A binder for this site on the core-binding (CB) domain-containing protein from Lachnospiraceae faced a mixed chemical problem. The largely helical surface set aromatic and aliphatic side chains right beside charged ones. Covering the greasy groups is usually favorable, but it can also take water away from neighboring charges, which then need new partners.

The target sequence was: MNEHLSAFVGYLTDKEKSKSTIESYTRYVKKFLKYVDGNEITKELVMQYRELLERKGSAYSTINLILISINCYFLILEFDLKITD

The starting binder was a nanobody (VHH): QVQLQESGGGLVQPGGSLRLSCAASGFTVSNAIMGWFRQAPGKEREFVAASSSRVGLTNYADSVKGRFTISTDNAKNTVYLQMNSLNSGDTAVYYCAAHIPRGLITLTGTGMDYWGQGTQVTVSS

Backbone model:
């Protein structure tokens, strides 16, 4: 898990994101991973997380950034996992 | 049905070039993680190159960086491996491989899902 977060940070760095942006996106992913708590990640679980963020009063623009960060993290993780033999 | 068909292998002199092709059917290569692996006799299969258009990532084994290039032709649904400056260490059966993401999260472990039959590359001494 931590090695995959490091790969995510490396990806964001290569895309020339600011330090504050990288810190925010990494925090978003960490909070989601804590929410998941090792359970299977399904569409329903992600929608439940979105609803949680809405109930907590997060702005829609912030919720969108959170979901984008989560999706990007998992696409990169999948790439790394599948090329490992 | 997912199928991967490699072609373009053969005998080549040291320092020469070859381009391998992998024609894919049953899925769209631009939606997949596409890769090339190789296996020399008596050795374990090793990673050579991979790409994902969805995240804009490409990766190469250290032994081929600067000599090999992975690319795609989406109109032909085909993935290529351009191999330049070949040496005897590149002699192997080369396999095309694919992973097709199924949704937002597909954490199903390591390794590619689909494999071609392989094409022989022999670099003569």
């Amino acid at each position: 898990m931590n090695e995959h977060l490091s790969a995510f940070v490396g990806y964001l760095t290569d895309k020339e994101k600011s330090k504050s942006t990288i810190e925010s996106y990494t925090r978003y992913v960490k909070k989601f991973l804590k929410y998941v708590d090792g359970n299977e990640i399904t569409k329903e679980l992600v929608m439940q997380y979105r609803e949680l963020l809405e109930r907590k009063g997060s702005a829609y623009s912030t919720i969108n950034l959170i979901l984008i960060s989560i999706n990007c993290y998992f696409l990169i993780l999948e790439f790394d996992l599948k090329i490992t033999d | 049905q997912v199928q991967l068909q490699e072609s373009g292998g053969g005998l080549v002199q040291p320092g020469g070039s070859l381009r391998l092709s992998c024609a894919a059917s049953g899925f769209t290569v631009s939606n997949a993680i596409m890769g090339w692996f190789r296996q020399a006799p008596g050795k374990e299969r090793e990673f050579v190159a991979a790409s994902s258009s969805r995240v804009g990532l490409t990766n190469y084994a250290d032994s081929v960086k600067g000599r090999f290039t992975i690319s795609t032709d989406n109109a032909k649904n085909t993935v290529y491996l351009q191999m330049n400056s070949l040496n005897s260490g590149d002699t192997a059966v080369y396999y095309c491989a694919a992973h097709i993401p199924r949704g937002l999260i597909t954490l199903t472990g390591t390794g590619m899902d689909y494999w071609g039959q392989g094409t022989q590359v022999t670099v003569s001494s």

Every structure and binding outcome described here was computed rather than measured. Residues are numbered sequentially along each chain, without an antibody numbering scheme.

In the starting model, the binder's Ile33 in CDR1 and Ala50, Ser52, Leu57 and Asn59 in CDR2 surrounded the target's Phe79. CDR3 supplied hydrogen bonds to the target's Glu78 and Lys82, and its Asp113 formed a salt bridge with that lysine. Each candidate was made from the best design so far, called the parent, and compared with it.

The first candidate had arginine in place of Val55, serine in place of Pro101 and alanine in place of Thr106. Once these mutations were made, the binder was predicted to grip far more loosely. In the parent, Val55 had rested on the target's Leu75 and bonded through its backbone to Tyr11, while Pro101 packed against the target's Glu78 and Thr106 hydrogen-bonded to it. The candidate had no reliable pose, so the loss could not be traced to any one mutation.

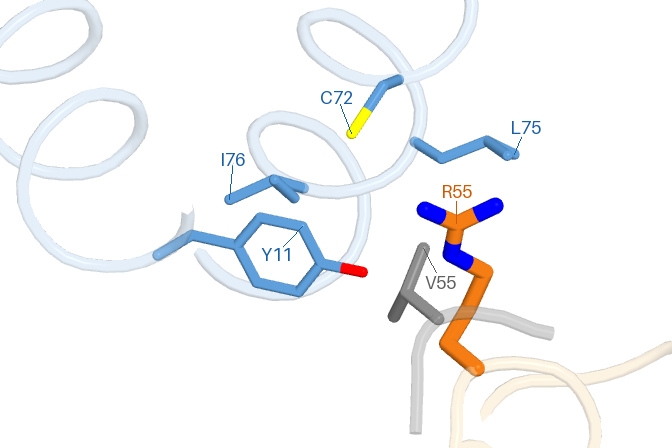
Arginine (orange) in place of Val55 (gray), overlaid on the parent's pose, with target Tyr11, Leu75 and Ile76 (blue). In every panel, a dashed line is a polar contact in that particular model; a bond that most other predictions lack is treated as absent in the text.

Given glutamate in place of Thr110, the model expected diminished binding. This CDR3 threonine had lain against the target's Leu81. A charge may have been unwelcome beside that hydrocarbon, though no dependable pose was available to check the idea.

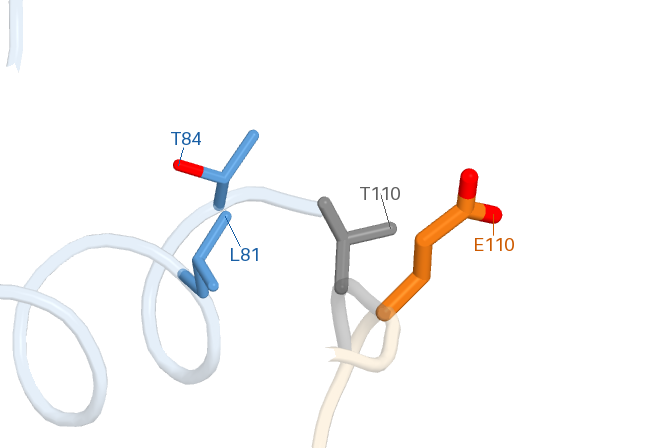
Glutamate in place of Thr110, overlaid on the parent's pose, with target Leu81 and Thr84.

In a word, the forecast for tyrosine in place of Leu104 was neutral. The CDR3 leucine had touched the target's Asn71, whereas the larger ring met Val46. One contact apparently made up for the other, and the parent was kept.

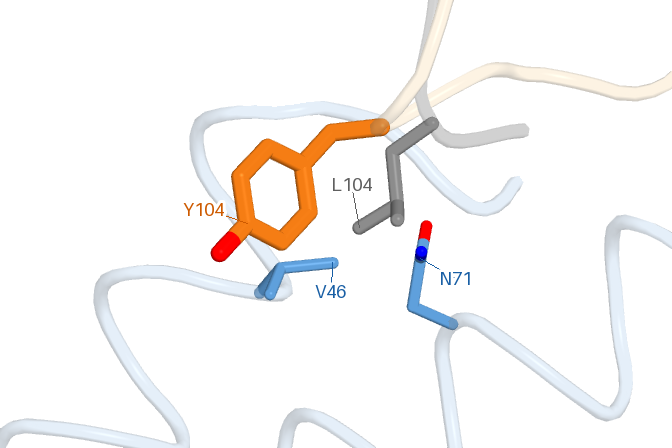
Tyrosine in place of Leu104, with target Val46 and Asn71.

There was reason to expect that serine in place of Thr106 left binding neither much stronger nor much weaker. The threonine's hydrogen bond to the target's Glu78 disappeared, the serine found no lasting partner, and the binder's Thr108 lost its bond to the target's Lys82. These bonds seemed to be worth little, as often happens when water can serve equally well. The mutation was not retained.

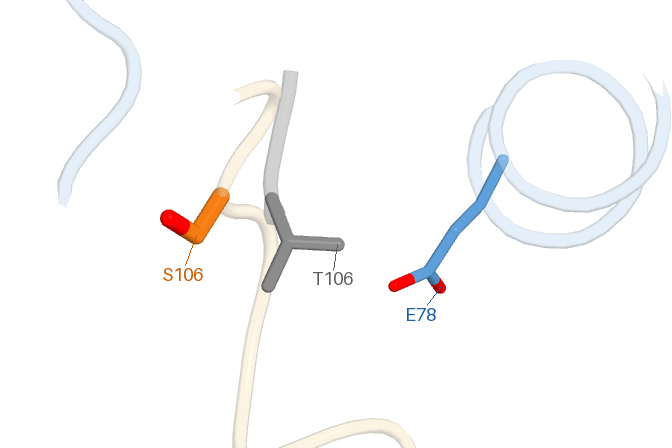
Serine in place of Thr106, with target Glu78.

The next candidate carried methionine in place of both Ala50 and Val55, and glutamate in place of His99. On this prediction, binding was far weaker. Ala50 had sat against the target's Phe79, Val55 against its Leu75, and His99 against its Glu78 and Lys82, with a hydrogen bond to the glutamate. Crowding at Phe79 and repulsion between the two acids were both plausible, but no trustworthy pose emerged to support either.

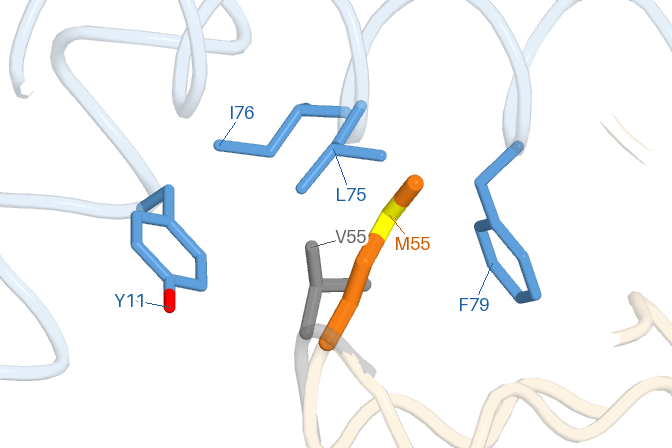
Methionine in place of Val55, overlaid on the parent's pose, with target Tyr11, Leu75, Ile76 and Phe79.

Once valine stood in place of Pro101, isoleucine in place of Leu104 and glycine in place of Thr108, the modelled grip was about as tight as the parent's. Isoleucine preserved the packing against the target's Asn71. Valine only grazed the target's Leu75 and Glu78, where proline had packed against the latter, and glycine gave up the hydrogen bond to Lys82. CDR3 tolerated the combination, but the parent stayed.

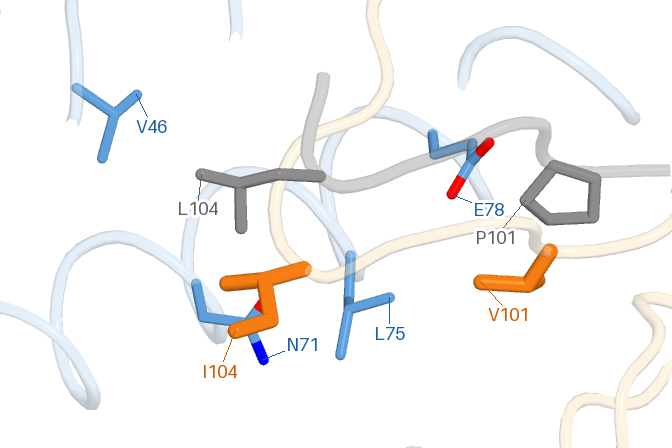
Isoleucine in place of Leu104 and valine in place of Pro101, with target Val46, Asn71, Leu75 and Glu78.

Given serine in place of Thr108, the model expected essentially unaltered binding. Both residues carry a hydroxyl, and both hydrogen-bonded to the target's Lys82. Threonine's methyl group therefore looked dispensable, although removing it earned nothing and the parent was again kept.

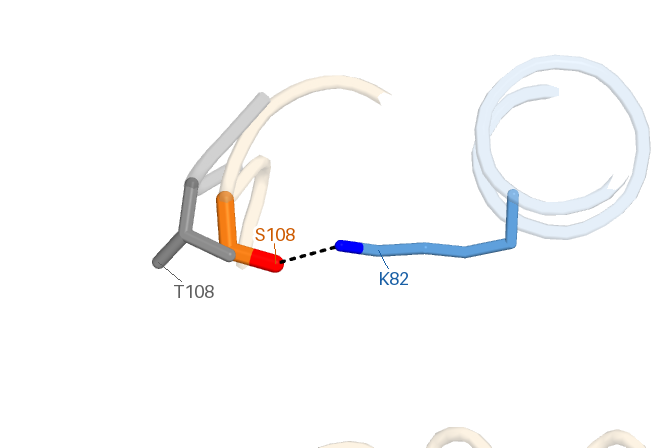
Serine in place of Thr108, with the parent overlaid on the new pose, beside target Lys82.

Summed up in a word, the prediction for arginine in place of Asn59 was better. Both side chains lay against the target's Phe79 and Ile83, and the binder's Ile33 lost its contact with the target's Lys82, so the contacts alone did not explain the gain. Arginine's longer chain may have covered the hydrophobic pair more fully, or its charge may have suited the target's nearby Asp80. This candidate became the parent.

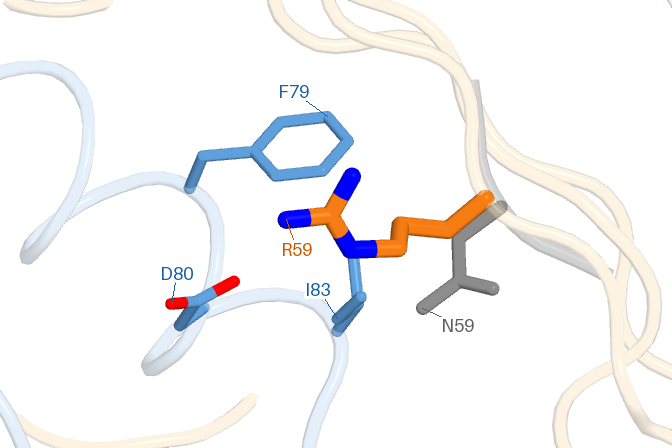
Arginine in place of Asn59, with target Phe79, Asp80 and Ile83.

With isoleucine in place of Val55, serine in place of Leu57 and glycine in place of Ile105, there was reason to expect stronger binding. Ile55 kept valine's backbone bond to the target's Tyr11 and its packing against Tyr11 and Leu75, and also reached Ile76 and Phe79. It thus took over surface once covered by Leu57, whose replacement only brushed Tyr11 and Phe79.

In CDR3, Gly105 traded packing against the target's Ile41 and Phe74 for a hydrogen bond between its backbone and that of Ile41. The binder's Leu107 gained contact with the target's Glu78 and Leu81, and its Thr110 with Leu81, while its Leu104 left the target's Asn71. No single mutation could be credited, and all three passed into the new parent.

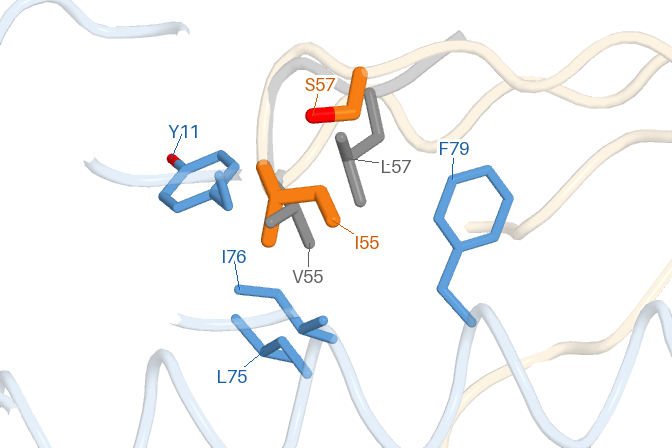
Isoleucine in place of Val55 and serine in place of Leu57, with target Tyr11, Leu75, Ile76 and Phe79.

On the next prediction, isoleucine in place of Gly109 made binding far weaker. The backbone hydrogen bond to the target's Lys82 survived, but the binder's Leu107 and Thr110 both came away from the target's Leu81. Glycine allows backbone shapes that a branched residue resists, so the mutation probably distorted the surrounding loop.

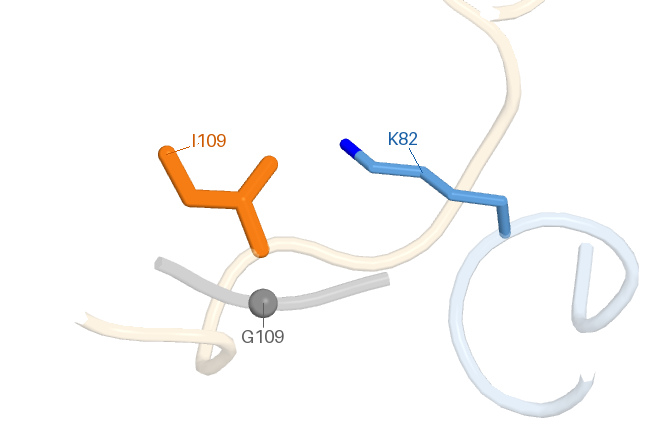
Isoleucine in place of Gly109, with target Lys82.

Once asparagine was put in place of Pro101, the binder was predicted to grip far more tightly than the parent. Proline had merely leaned on the target's Glu78, whereas asparagine hydrogen-bonded to it. The binder's Leu104 also gained packing against the target's Ile70 and Asn71, although Thr110 lost touch with the target's Thr84.

A donor for a partly covered carboxylate was a likely benefit, and one that the earlier valine side chain could not offer. Serine can donate too, but it is shorter and had been tried only alongside other mutations. Asn101 was carried forward.

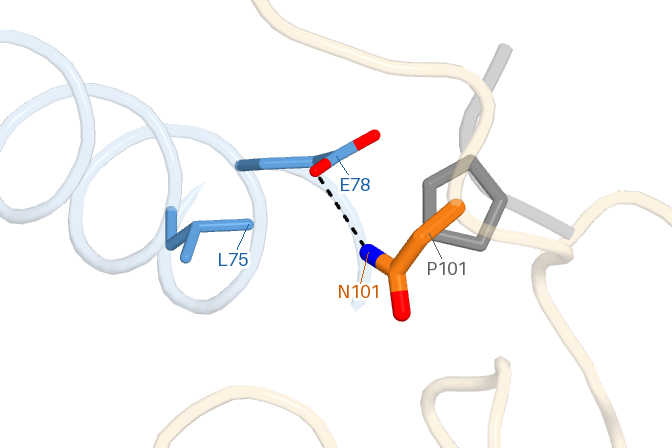
Asparagine in place of Pro101, with target Leu75 and Glu78.

Given tyrosine in place of Leu107, the model expected greatly diminished binding. In this parent the leucine only skimmed the target's Glu40. Tyrosine packed against the target's Leu81, and the binder's Ile33 regained the target's Lys82. These contacts did not account for the loss, a reminder that added contact need not mean a better design.

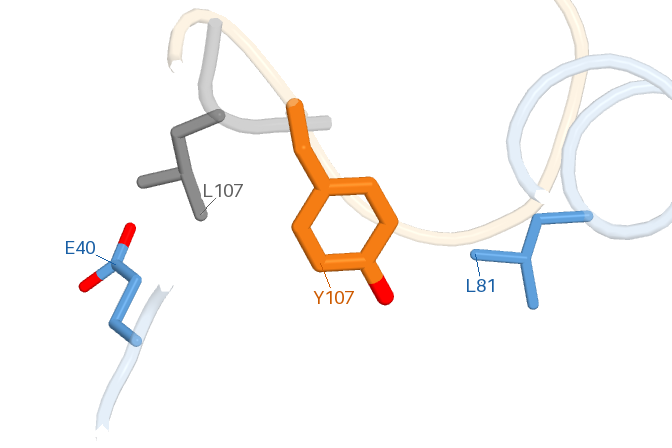
Tyrosine in place of Leu107, with target Glu40 and Leu81.

The one-word forecast for tryptophan in place of Thr106 was worse. By now the threonine made only glancing contact with the target's Lys43 and Phe74, and tryptophan merely grazed Phe74. Since serine had been tolerated earlier, the trouble may have been bulk that found nowhere useful to settle.

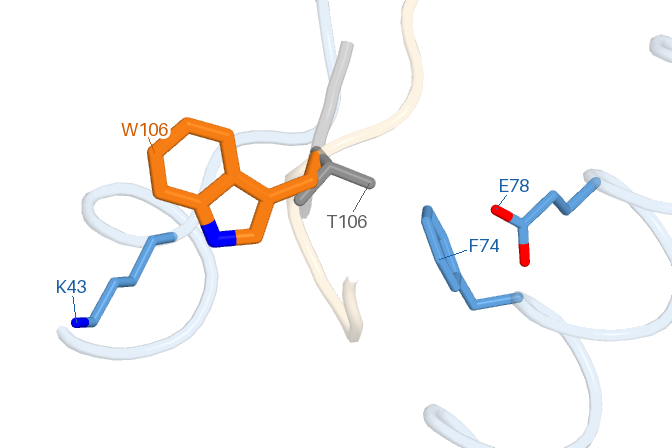
Tryptophan in place of Thr106, with target Lys43, Phe74 and Glu78.

There was reason to expect that threonine in place of Ile33 made binding much weaker. Isoleucine had spanned the target's Glu78 and Phe79, but threonine reached only Phe79, and the binder's Leu104 slipped off the target's Asn71. The smaller, more polar side chain presumably covered this central patch less well.

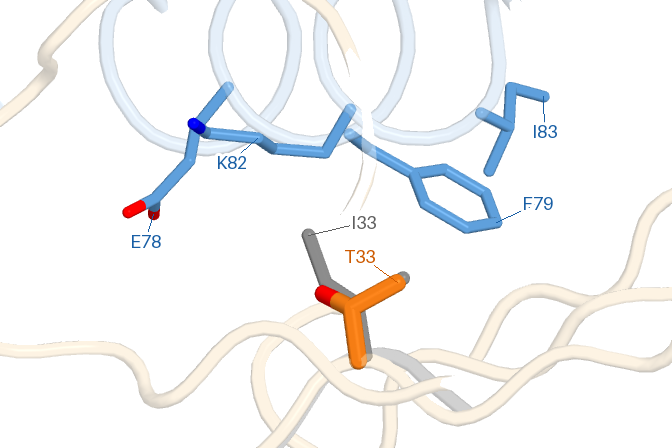
Threonine in place of Ile33, with target Glu78, Phe79, Lys82 and Ile83.

Another candidate combined tryptophan in place of Ser52, leucine in place of Arg59 and tyrosine in place of Leu107. On this prediction, binding was far weaker. No credible pose was obtained, but in the parent Ser52 had adjoined the target's Phe79, while Arg59 packed against Phe79 and Ile83 and by this stage formed a salt bridge with Asp80. Crowding and the removal of that charge pair may have contributed, though Tyr107 had already been very damaging alone.

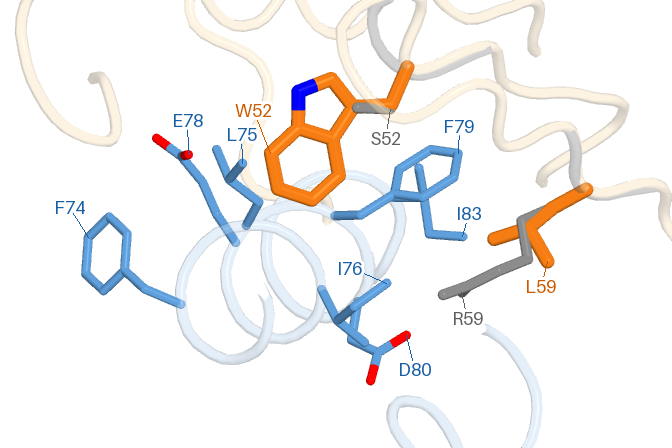
Leucine in place of Arg59 and tryptophan in place of Ser52, overlaid on the parent's pose, with target residues including Phe79, Asp80 and Ile83.

Once tryptophan stood in place of Thr108, the computed grip was far looser. The parent's threonine had only light contact with the target's Lys82, and tryptophan did no more than brush Glu78, Leu81 and Lys82. The binder's Ile33 picked up Lys82, but its Leu104 lost the target's Val46, Ile70 and Asn71. Glycine and serine had been tolerated here, which suggested that the large ring displaced the loop.

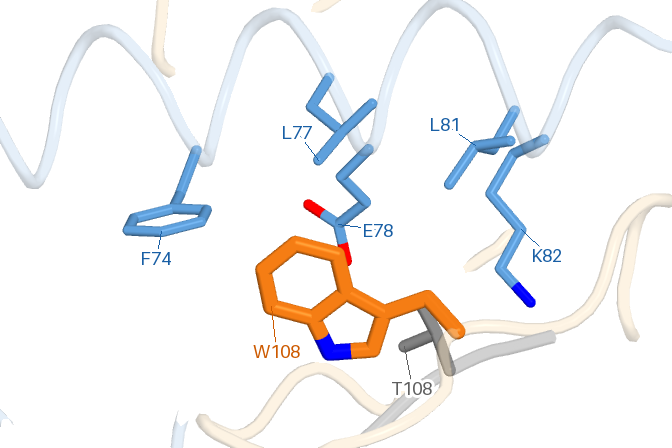
Tryptophan in place of Thr108, with target residues including Glu78, Leu81 and Lys82.

The best design overall carried Ile55, Ser57, Arg59, Asn101 and Gly105. It had a confidently modelled interface and was predicted to bind far better than the starting nanobody.

Its sequence was: QVQLQESGGGLVQPGGSLRLSCAASGFTVSNAIMGWFRQAPGKEREFVAASSSRIGSTRYADSVKGRFTISTDNAKNTVYLQMNSLNSGDTAVYYCAAHINRGLGTLTGTGMDYWGQGTQVTVSS

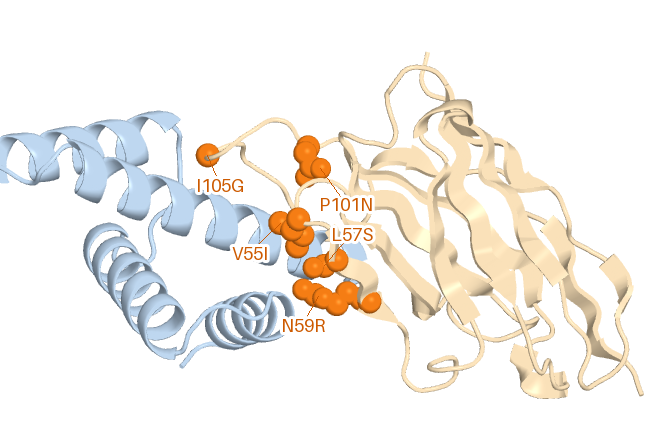
The whole final complex, with the target in pale blue, the binder in pale orange and the side chains that differ from the start as orange spheres.

Taken together, the predictions favored a binder that enclosed the target's Phe79, with hydrophobic Ile33 and Ile55 alongside small Ala50 and Ser52. They preferred arginine at binder position 59, where it could both pack and pair with the target's Asp80. Ile55, Ser57 and Gly105 were supported only as a set. The framework also took part in the final model, with Phe37 and Phe47 against the target's Ile83 and Arg45 paired with its Asp85.

In CDR3, the predictions favored hydrogen-bonding partners for the target's Glu78, supplied by His99 and Asn101. The binder's Asp113 paired with the target's Lys82, which the backbone of Gly109, Gly111 and Met112 also held, while Leu104 covered the target's Val46, Ile70, Asn71 and Phe74. The predictions argued against a smaller polar residue at binder position 33, a branched side chain at 109, an acid at 110, and large aromatic rings at 106 through 108.